# Antibody mutations against a DUF4177 domain-containing protein

Target, a DUF4177 domain-containing protein from Alteromonadales: MSKKIWNVKFIAGNPEIFTAVKIADKSPFTRAAANEAFENLASKGWRVWVEHVDTGERIAESSAEKQYSTQ

Starting Fv, numbered sequentially along each chain: VH: QVQLVESGGGVVQPGRSLRLSCAASGFTISDYNMHWVRQTPDRGLEWVAIIMYEGDEKFYADSVKGRFTISRDNYKNTLYLQMNSLRAEDTAVYFCARTSGKRKKNRGFEYWGQGTLVTVSS VL: DIQMTQSPSTLSASVGDRVTITCRASQSVRSYLAWYQQKPGKAPKLLIYKASNLHTGVPSRFSGSGSGTEFTLTISGLQPDDFVTYYCLQRLLLYTFGQGTKVEIK

In silico complex, binder last:
């Protein structure tokens, strides 16, 4: 099975107050788990992407307009 | 009157630590997101860190992650910046700053202290 | 990270001139951009918030415009106190200042 080398990152916060990049809980993931976490966040309309823990290579990125969590 | 007063700056050797304080008056710091911003001697302003009023969540500029820790003591109404593993490029005037409004409105940094100088030299 | 680039780095002008300072973002910051003025030895002072809104007490000769990746600060009728340094700040994703523009007397 694949190594856990993929971070799932997303933009969180309220732009009227403060926004930042957050890492999904349980990062890093295997590729399959990262894709599942990515699809879950992307389906909710969040700006999310999957990137390699060492290189920053992005293998997935949502096309959704910027939506921010309201926490 | 909103007032911010930084202290704790000084001259230190590389690799050492320093803690900055920012005493706040005229407002309660736990109601606001509080920030550190620095200005280097040979260039301009760089945002350093935030501590959020809700939940004490913290975020840092990449240049200081893992070395600096922002914190506050709500009883003393004081913000802190713990700076570890100091480097020459950390030499700067350090300001604490507050946003223009509580919670819902952030027009940028409206209130600043006078700054405290940190010099890191070998 | 969102990078902010100001131009020019230094600007020479005379009292009464109209000047424009430009700030460019590496990606859209929508309208979440502010302008600051800083006099030597002092903390920065907020001039413009959310690209075009004048902060309380700031003279009307200052104005801001733009959205997305390109923003301008315009000073119409420079006064002696305006020959100082100006910074833009993006605040959509974390905080990034531009490198500054020094306005000097010609």
């Amino acid at each position: 099975m694949s190594k856990k080398i993929w971070n799932v990152k997303f933009i969180a916060g309220n732009p009227e107050i403060f926004t930042a990049v957050k890492i999904a809980d349980k990062s890093p993931f295997t590729r399959a788990a990262a894709n599942e976490a990515f699809e879950n966040l992307a389906s909710k309309g969040w700006r999310v992407w999957v990137e390699h823990v060492d290189t920053g290579e992005r293998i997935a990125e949502s096309s959704a307009e910027k939506q921010y969590s309201t926490q | 009157q909103v007032q911010l007063v930084e202290s704790g700056g000084g001259v230190v050797q590389p690799g050492r630590s320093l803690r900055l304080s920012c005493a706040a008056s005229g407002f309660t710091i736990s109601d606001y997101n509080m920030h550190w911003v620095r200005q280097t001697p040979d260039r301009g302003l760089e945002w350093v860190a935030i501590i959020m009023y809700e939940g004490d969540e913290k975020f840092y500029a990449d240049s200081v992650k893992g070395r600096f820790t922002i914190s506050r003591d709500n009883y003393k109404n004081t913000l802190y910046l713990q700076m570890n593993s100091l480097r020459a490029e950390d030499t700067a005037v350090y300001f604490c700053a507050r946003t223009s409004g509580k919670r819902k409105k952030n027009r940028g940094f409206e209130y600043w202290g006078q700054g405290t100088l940190v010099t890191v030299s070998s | 990270d969102i990078q902010m680039t100001q131009s020019p780095s230094t600007l020479s002008a005379s009292v009464g001139d109209r000047v424009t300072i430009t700030c460019r973002a590496s990606q859209s910051v929508r309208s979440y951009l502010a302008w600051y003025q800083q006099k030597p030895g002092k903390a920065p002072k907020l001039l413009i918030y959310k690209a075009s809104n004048l902060h309380t007490g700031v003279p009307s000769r200052f104005s801001g415009s733009g959205s997305g990746t390109e923003f301008t600060l315009t000073i119409s009728g420079l006064q002696p106190d305006d020959f100082v340094t100006y910074y833009c700040l993006q605040r959509l994703l974390l905080y990034t200042f531009g490198q500054g523009t020094k306005v000097e007397i010609k």

All structures and binding effects here were computationally predicted, not measured.

## 1. VH K104Y/VL Y32I

VH K104 in CDR-H3 grazed target E16 and I17, while VL Y32 in CDR-L1 lay against target P15 and E16, hydrogen-bonding to the latter. Checked in silico, the pair looked like a large downgrade. No reliable pose emerged. Isoleucine cannot make tyrosine's hydrogen bond, but either mutation could have been responsible.

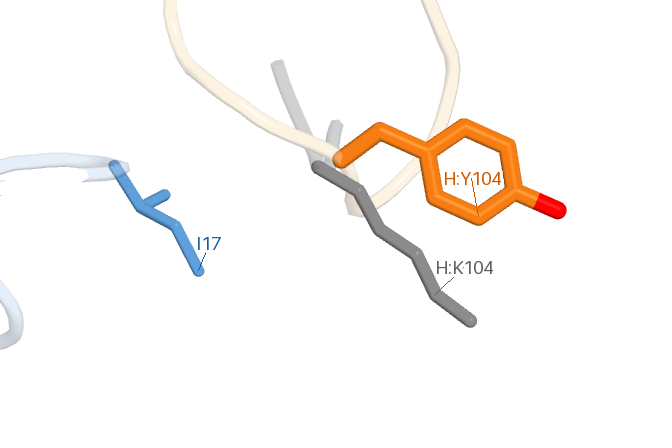
VH K104Y near target I17, with the old side chain gray, the new one orange and the target blue. In every panel, a dashed line is a polar contact in that particular model; the text goes by what most predictions agree on, which may be fewer bonds.

## 2. VH K104G/VL L94G

VH K104 was peripheral, whereas VL L94 in CDR-L3 contacted target F18 and A20 and paired backbones with target T19. With both mutations, the binder was predicted to bind about as before. The backbone bond survived without the leucine packing, suggesting neither long side chain was essential.

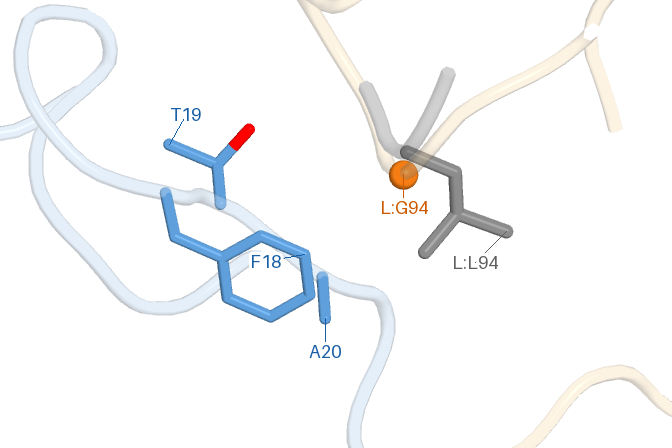
VL L94G beside target F18, T19 and A20.

## 3. VL R30Y/L93G

VL R30 in CDR-L1 only brushed target P15 and Y68; VL L93 rested against target A20 and V21. Predicted binding was enhanced, and this design became the parent sequence, the basis for subsequent mutations.

VL Y30 contacted target R47, E65 and Y68 and hydrogen-bonded to the target S63 backbone, while VL G93 made little contact. VH S100 and VL Q27 gained hydrogen bonds to the target's I17 backbone and R47, respectively. VH E57 lost its salt bridge to target K22, and VL Y32 let go of target E16. Tyrosine's broad ring and hydroxyl plausibly suited the new patch, though glycine may have helped the binder settle.

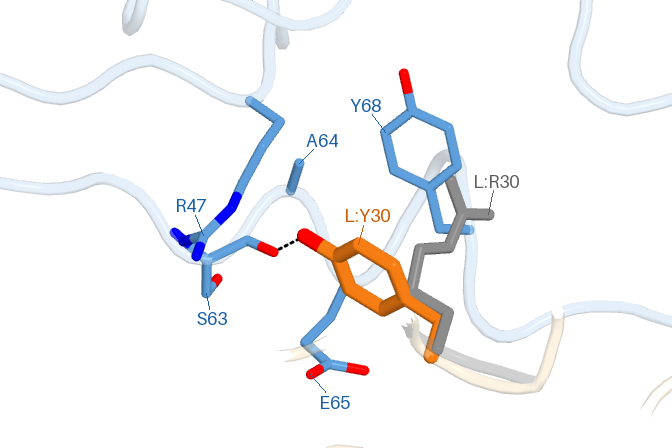
VL R30Y near target R47, S63, E65 and Y68, with the old binder overlaid on the new pose.

## 4. VH S100V/VL R91Y

VH S100 in CDR-H3 hydrogen-bonded to the target I17 backbone, and VL R91 in CDR-L3 to the target P15 backbone and T19. The variant was predicted to bind far less tightly than the parent sequence. Its pose was uncertain. Losing serine's hydroxyl or arginine's hydrogen-bond donors may have left target backbone groups unsatisfied.

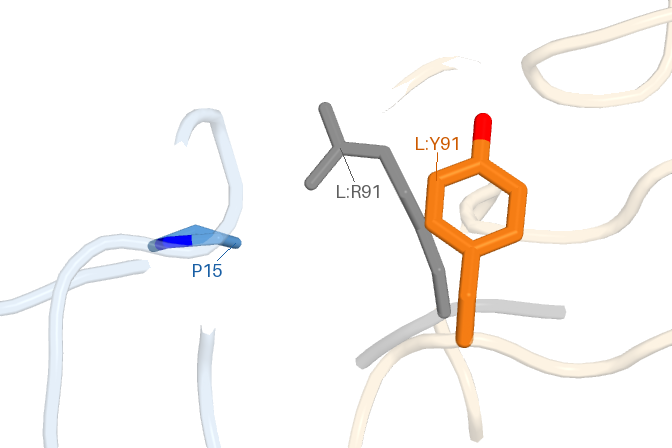
VL R91Y beside target P15.

## 5. VH N106L

VH N106 in CDR-H3 paired backbones with target E16 and met target I17 through packing and a hydrogen bond. Benchmarked against the parent sequence, the mutant ranked about equally for predicted binding. Leucine lost only the bond to I17, which was apparently dispensable or offset by hydrophobic contact.

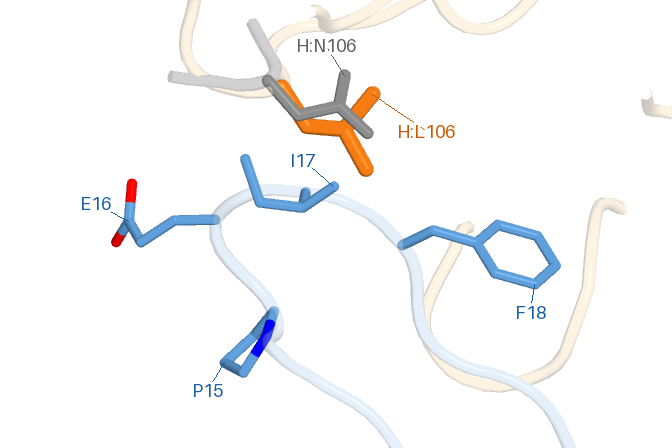
VH N106L alongside target P15 through F18.

## 6. VL L92V/L94Y

In CDR-L3, VL L92 touched target I11 and Y68, and VL L94 touched target F18 and A20. The variant's modelled binding underperformed the parent sequence. VL Y94 added contacts with target V21, but the shorter VL V92 no longer reached target Y68, and VL Y30 lost its bond to target S63. Those losses may have outweighed the gains.

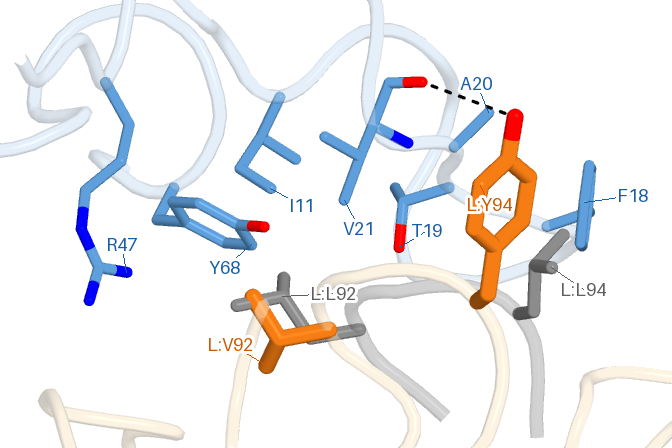
VL L92V/L94Y among target I11, F18, T19, A20, V21 and Y68.

## 7. VL Y30S/H55Q

VL Y30 engaged target R47, S63, E65 and Y68; VL H55 in CDR-L2 had no lasting target contact. In silico, this looked like a downgrade. VL S30 only skimmed target S69, and VL Q55 stayed uninvolved, making the missing ring the likelier cause.

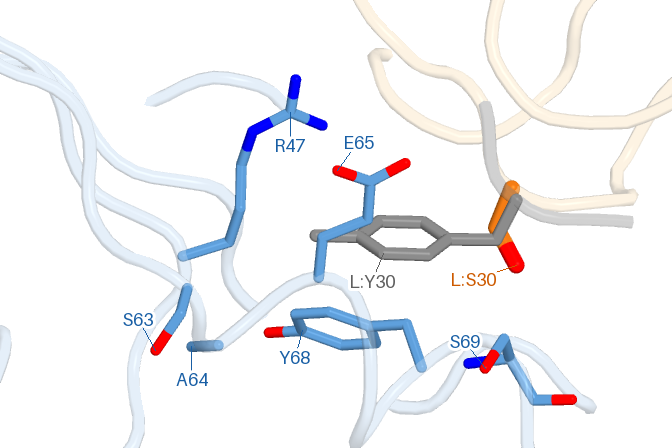
VL Y30S near target R47, S63, E65, Y68 and S69.

## 8. VL L94A

VL L94 lay against target F18 and A20, its backbone bonded to target T19. With alanine there, the binder was expected to bind more tightly, and this became the parent sequence. VL A94 kept the F18 contact and backbone bond, while the salt bridge to target E16 passed from VL K50 to VH K105. A methyl group may have offered packing that glycine lacked without the bulk of leucine or tyrosine.

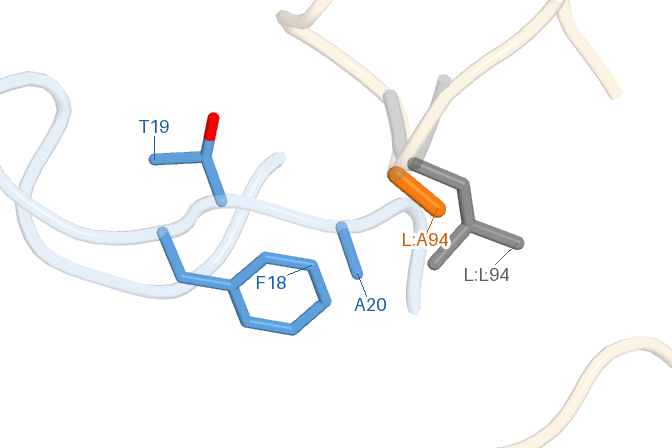
VL L94A beside target F18, T19 and A20.

## 9. VL Y30S/R91N

VL Y30 contacted target S63, E65 and Y68, and VL R91 bonded to target P15 and T19. Predicted binding was greatly diminished. No dependable pose was found. Y30S had accompanied a milder loss in design 7, suggesting that asparagine's shorter reach at VL 91 added to the damage.

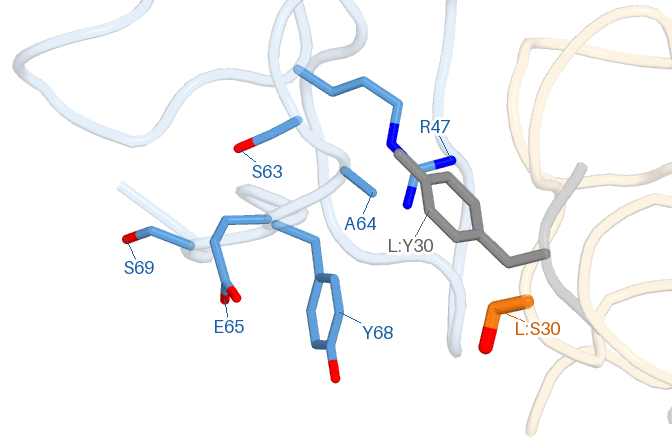
VL Y30S near target S63, E65 and Y68.

## 10. VH S100N/VL Y30G

VH S100 bonded to the target I17 backbone, and VL Y30 covered target S63, E65 and Y68. This variant was predicted to bind less tightly than the parent sequence. VH N100 made only glancing contact, VL G30 made nothing persistent, and VH K105 lost its salt bridge. Either mutation could have contributed.

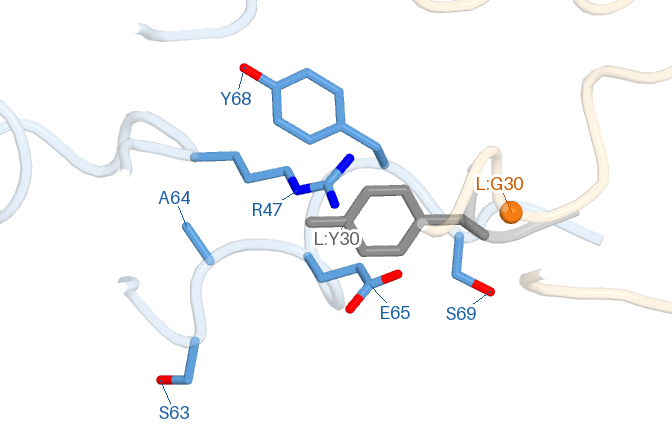
VL Y30G near target S63, E65 and Y68.

## 11. VH K105N

VH K105 in CDR-H3 leaned on target E16 and formed a salt bridge with it. The mutant ranked level with the parent sequence for computed binding and was not retained. VH N105 paired backbones with E16, and VH K104 packed against that residue, perhaps compensating for the lost charge pair.

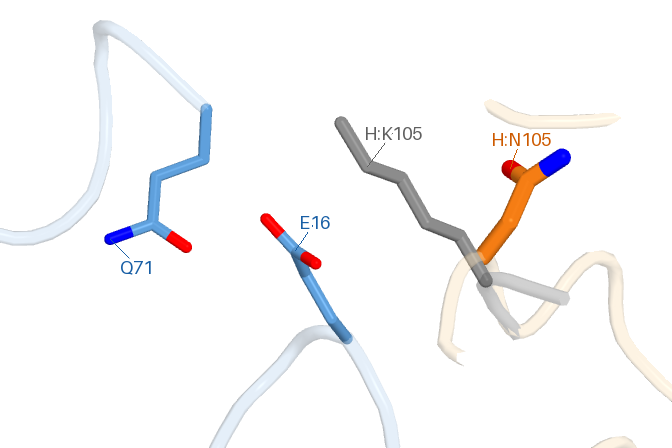
VH K105N near target E16 and Q71.

## 12. VH F59Y/VL Y30Q

VH F59 in CDR-H2 contacted target F18, while VL Y30 spanned target S63, E65 and Y68. Predicted binding fell short of the parent sequence. VH Y59 still met F18, but VL Q30 engaged only Y68, which VL Y32 no longer touched. Despite hydrogen-bonding to Y68, glutamine probably could not replace the ring's surface.

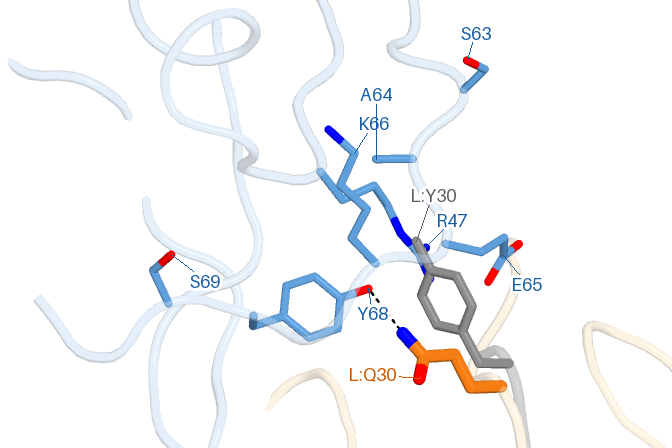
VL Y30Q near target S63, E65 and Y68.

## 13. VL K50F/L92K

VL K50 in CDR-L2 bonded to the target T70 backbone, and VL L92 nestled against target I11 and Y68. Checked computationally, the pair looked like a major downgrade. The complex could not be placed reliably. Removing a hydrogen-bond donor or putting charge against a hydrophobic patch could each explain this.

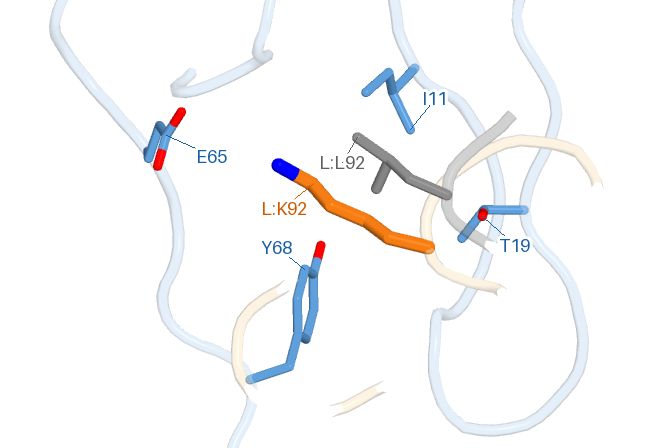
VL L92K near target I11, T19, E65 and Y68.

## 14. VL L92Y/Y95W

In CDR-L3, VL L92 contacted target I11 and Y68, and VL Y95 contacted target F18. With both replaced, the binder was predicted to bind far more loosely. There was no trustworthy pose; either larger side chain may have crowded the interface.

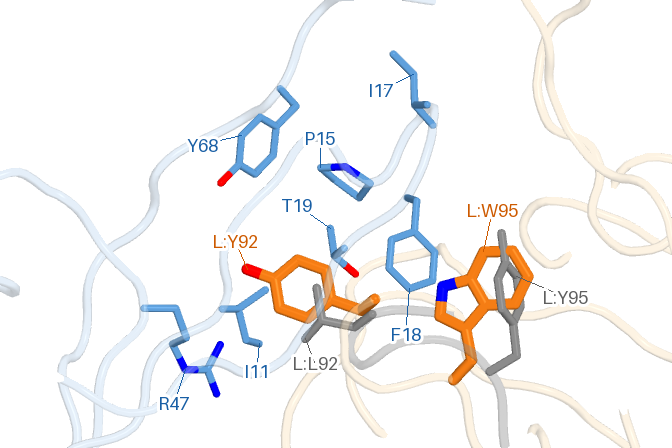
VL L92Y/Y95W among target I11, F18, T19 and Y68.

## 15. VH K105N/VL V29I

VH K105 held its salt bridge to target E16, while VL V29 in CDR-L1 had no regular target contact. Modelled binding was enhanced, making this the parent sequence. VH N105 again paired backbones with E16, and VH S100 also bonded to the E16 backbone. Since K105N alone had been neutral, V29I apparently made the difference in this background. VL I29 still stayed off the target, so it may have acted by supporting the loop carrying VL Y30.

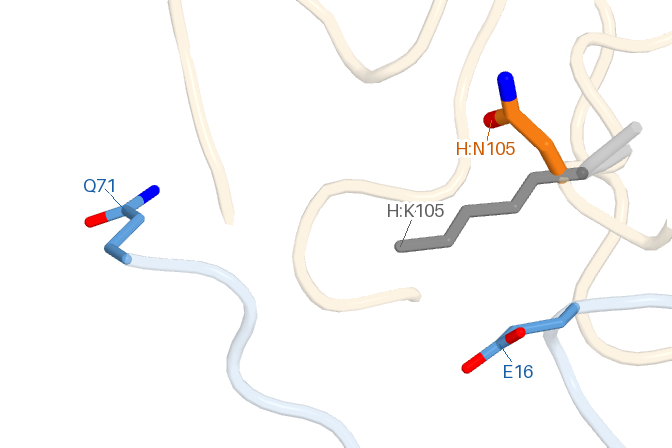
VH K105N near target E16 and Q71.

## 16. VH I50L/VL Y30Q

VH I50 in CDR-H2 touched target F18; VL Y30 bonded to target R47 and S63 and lay against target E65 and Y68. The variant was predicted to bind much less tightly than the parent sequence. VH L50 kept F18, but VL Q30 retained only E65, and VH S100, VL Q27 and VL Y32 also lost contacts. The ring's removal probably mattered, though I50L may have deepened the loss.

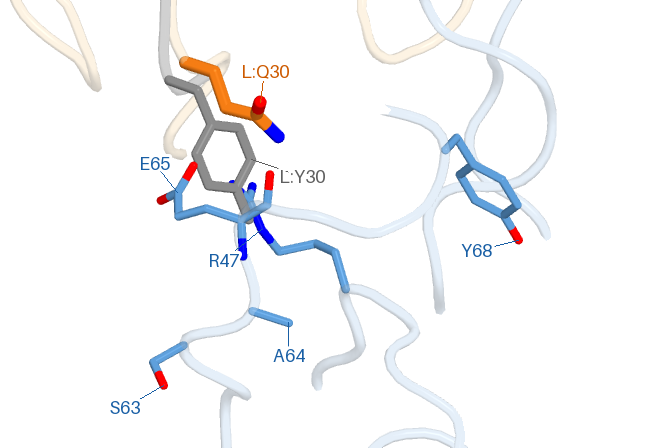
VL Y30Q near target R47, S63, E65 and Y68.

## What the predictions favored

Design 15 was best overall, carrying VH K105N and VL V29I/R30Y/L93G/L94A. It had a confidently modelled interface and far better predicted binding than the start.

Final sequence: VH: QVQLVESGGGVVQPGRSLRLSCAASGFTISDYNMHWVRQTPDRGLEWVAIIMYEGDEKFYADSVKGRFTISRDNYKNTLYLQMNSLRAEDTAVYFCARTSGKRKNNRGFEYWGQGTLVTVSS VL: DIQMTQSPSTLSASVGDRVTITCRASQSIYSYLAWYQQKPGKAPKLLIYKASNLHTGVPSRFSGSGSGTEFTLTISGLQPDDFVTYYCLQRLGAYTFGQGTKVEIK

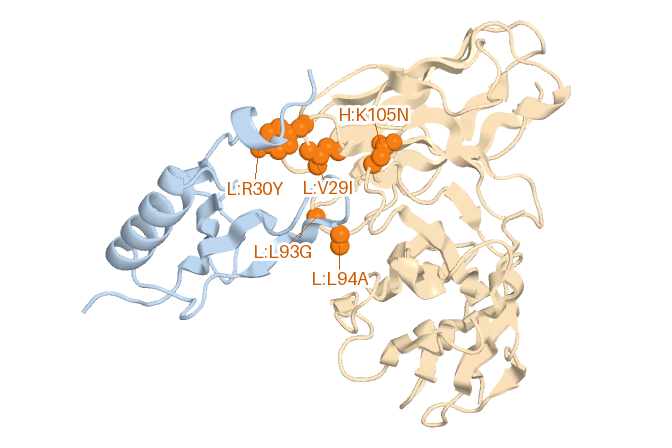
The final complex, with the target pale blue, the binder pale orange and the mutated side chains as orange spheres.

The predictions favored a binder that hydrogen-bonded along the backbone of target P15 through T19, using VH S100, N105 and N106 and VL R91, L92 and A94. Target F18 was enclosed by hydrophobic and aromatic side chains, including VH I50, M52 and F59 and VL Y95. A salt bridge to target E16 appeared optional.

They also favored tyrosine at VL 30 for the target's R47/S63/E65/Y68 patch, leucine at VL 92 against target I11 and Y68, small residues at VL 93 and 94, and isoleucine at VL 29. VH 104 through 106 tolerated some substitution.

The changes to avoid were removing the VL Y30 ring, replacing VL R91 or VH S100, and altering the size or charge of VL L92. Each consistently accompanied weaker predicted binding, although always alongside a second mutation.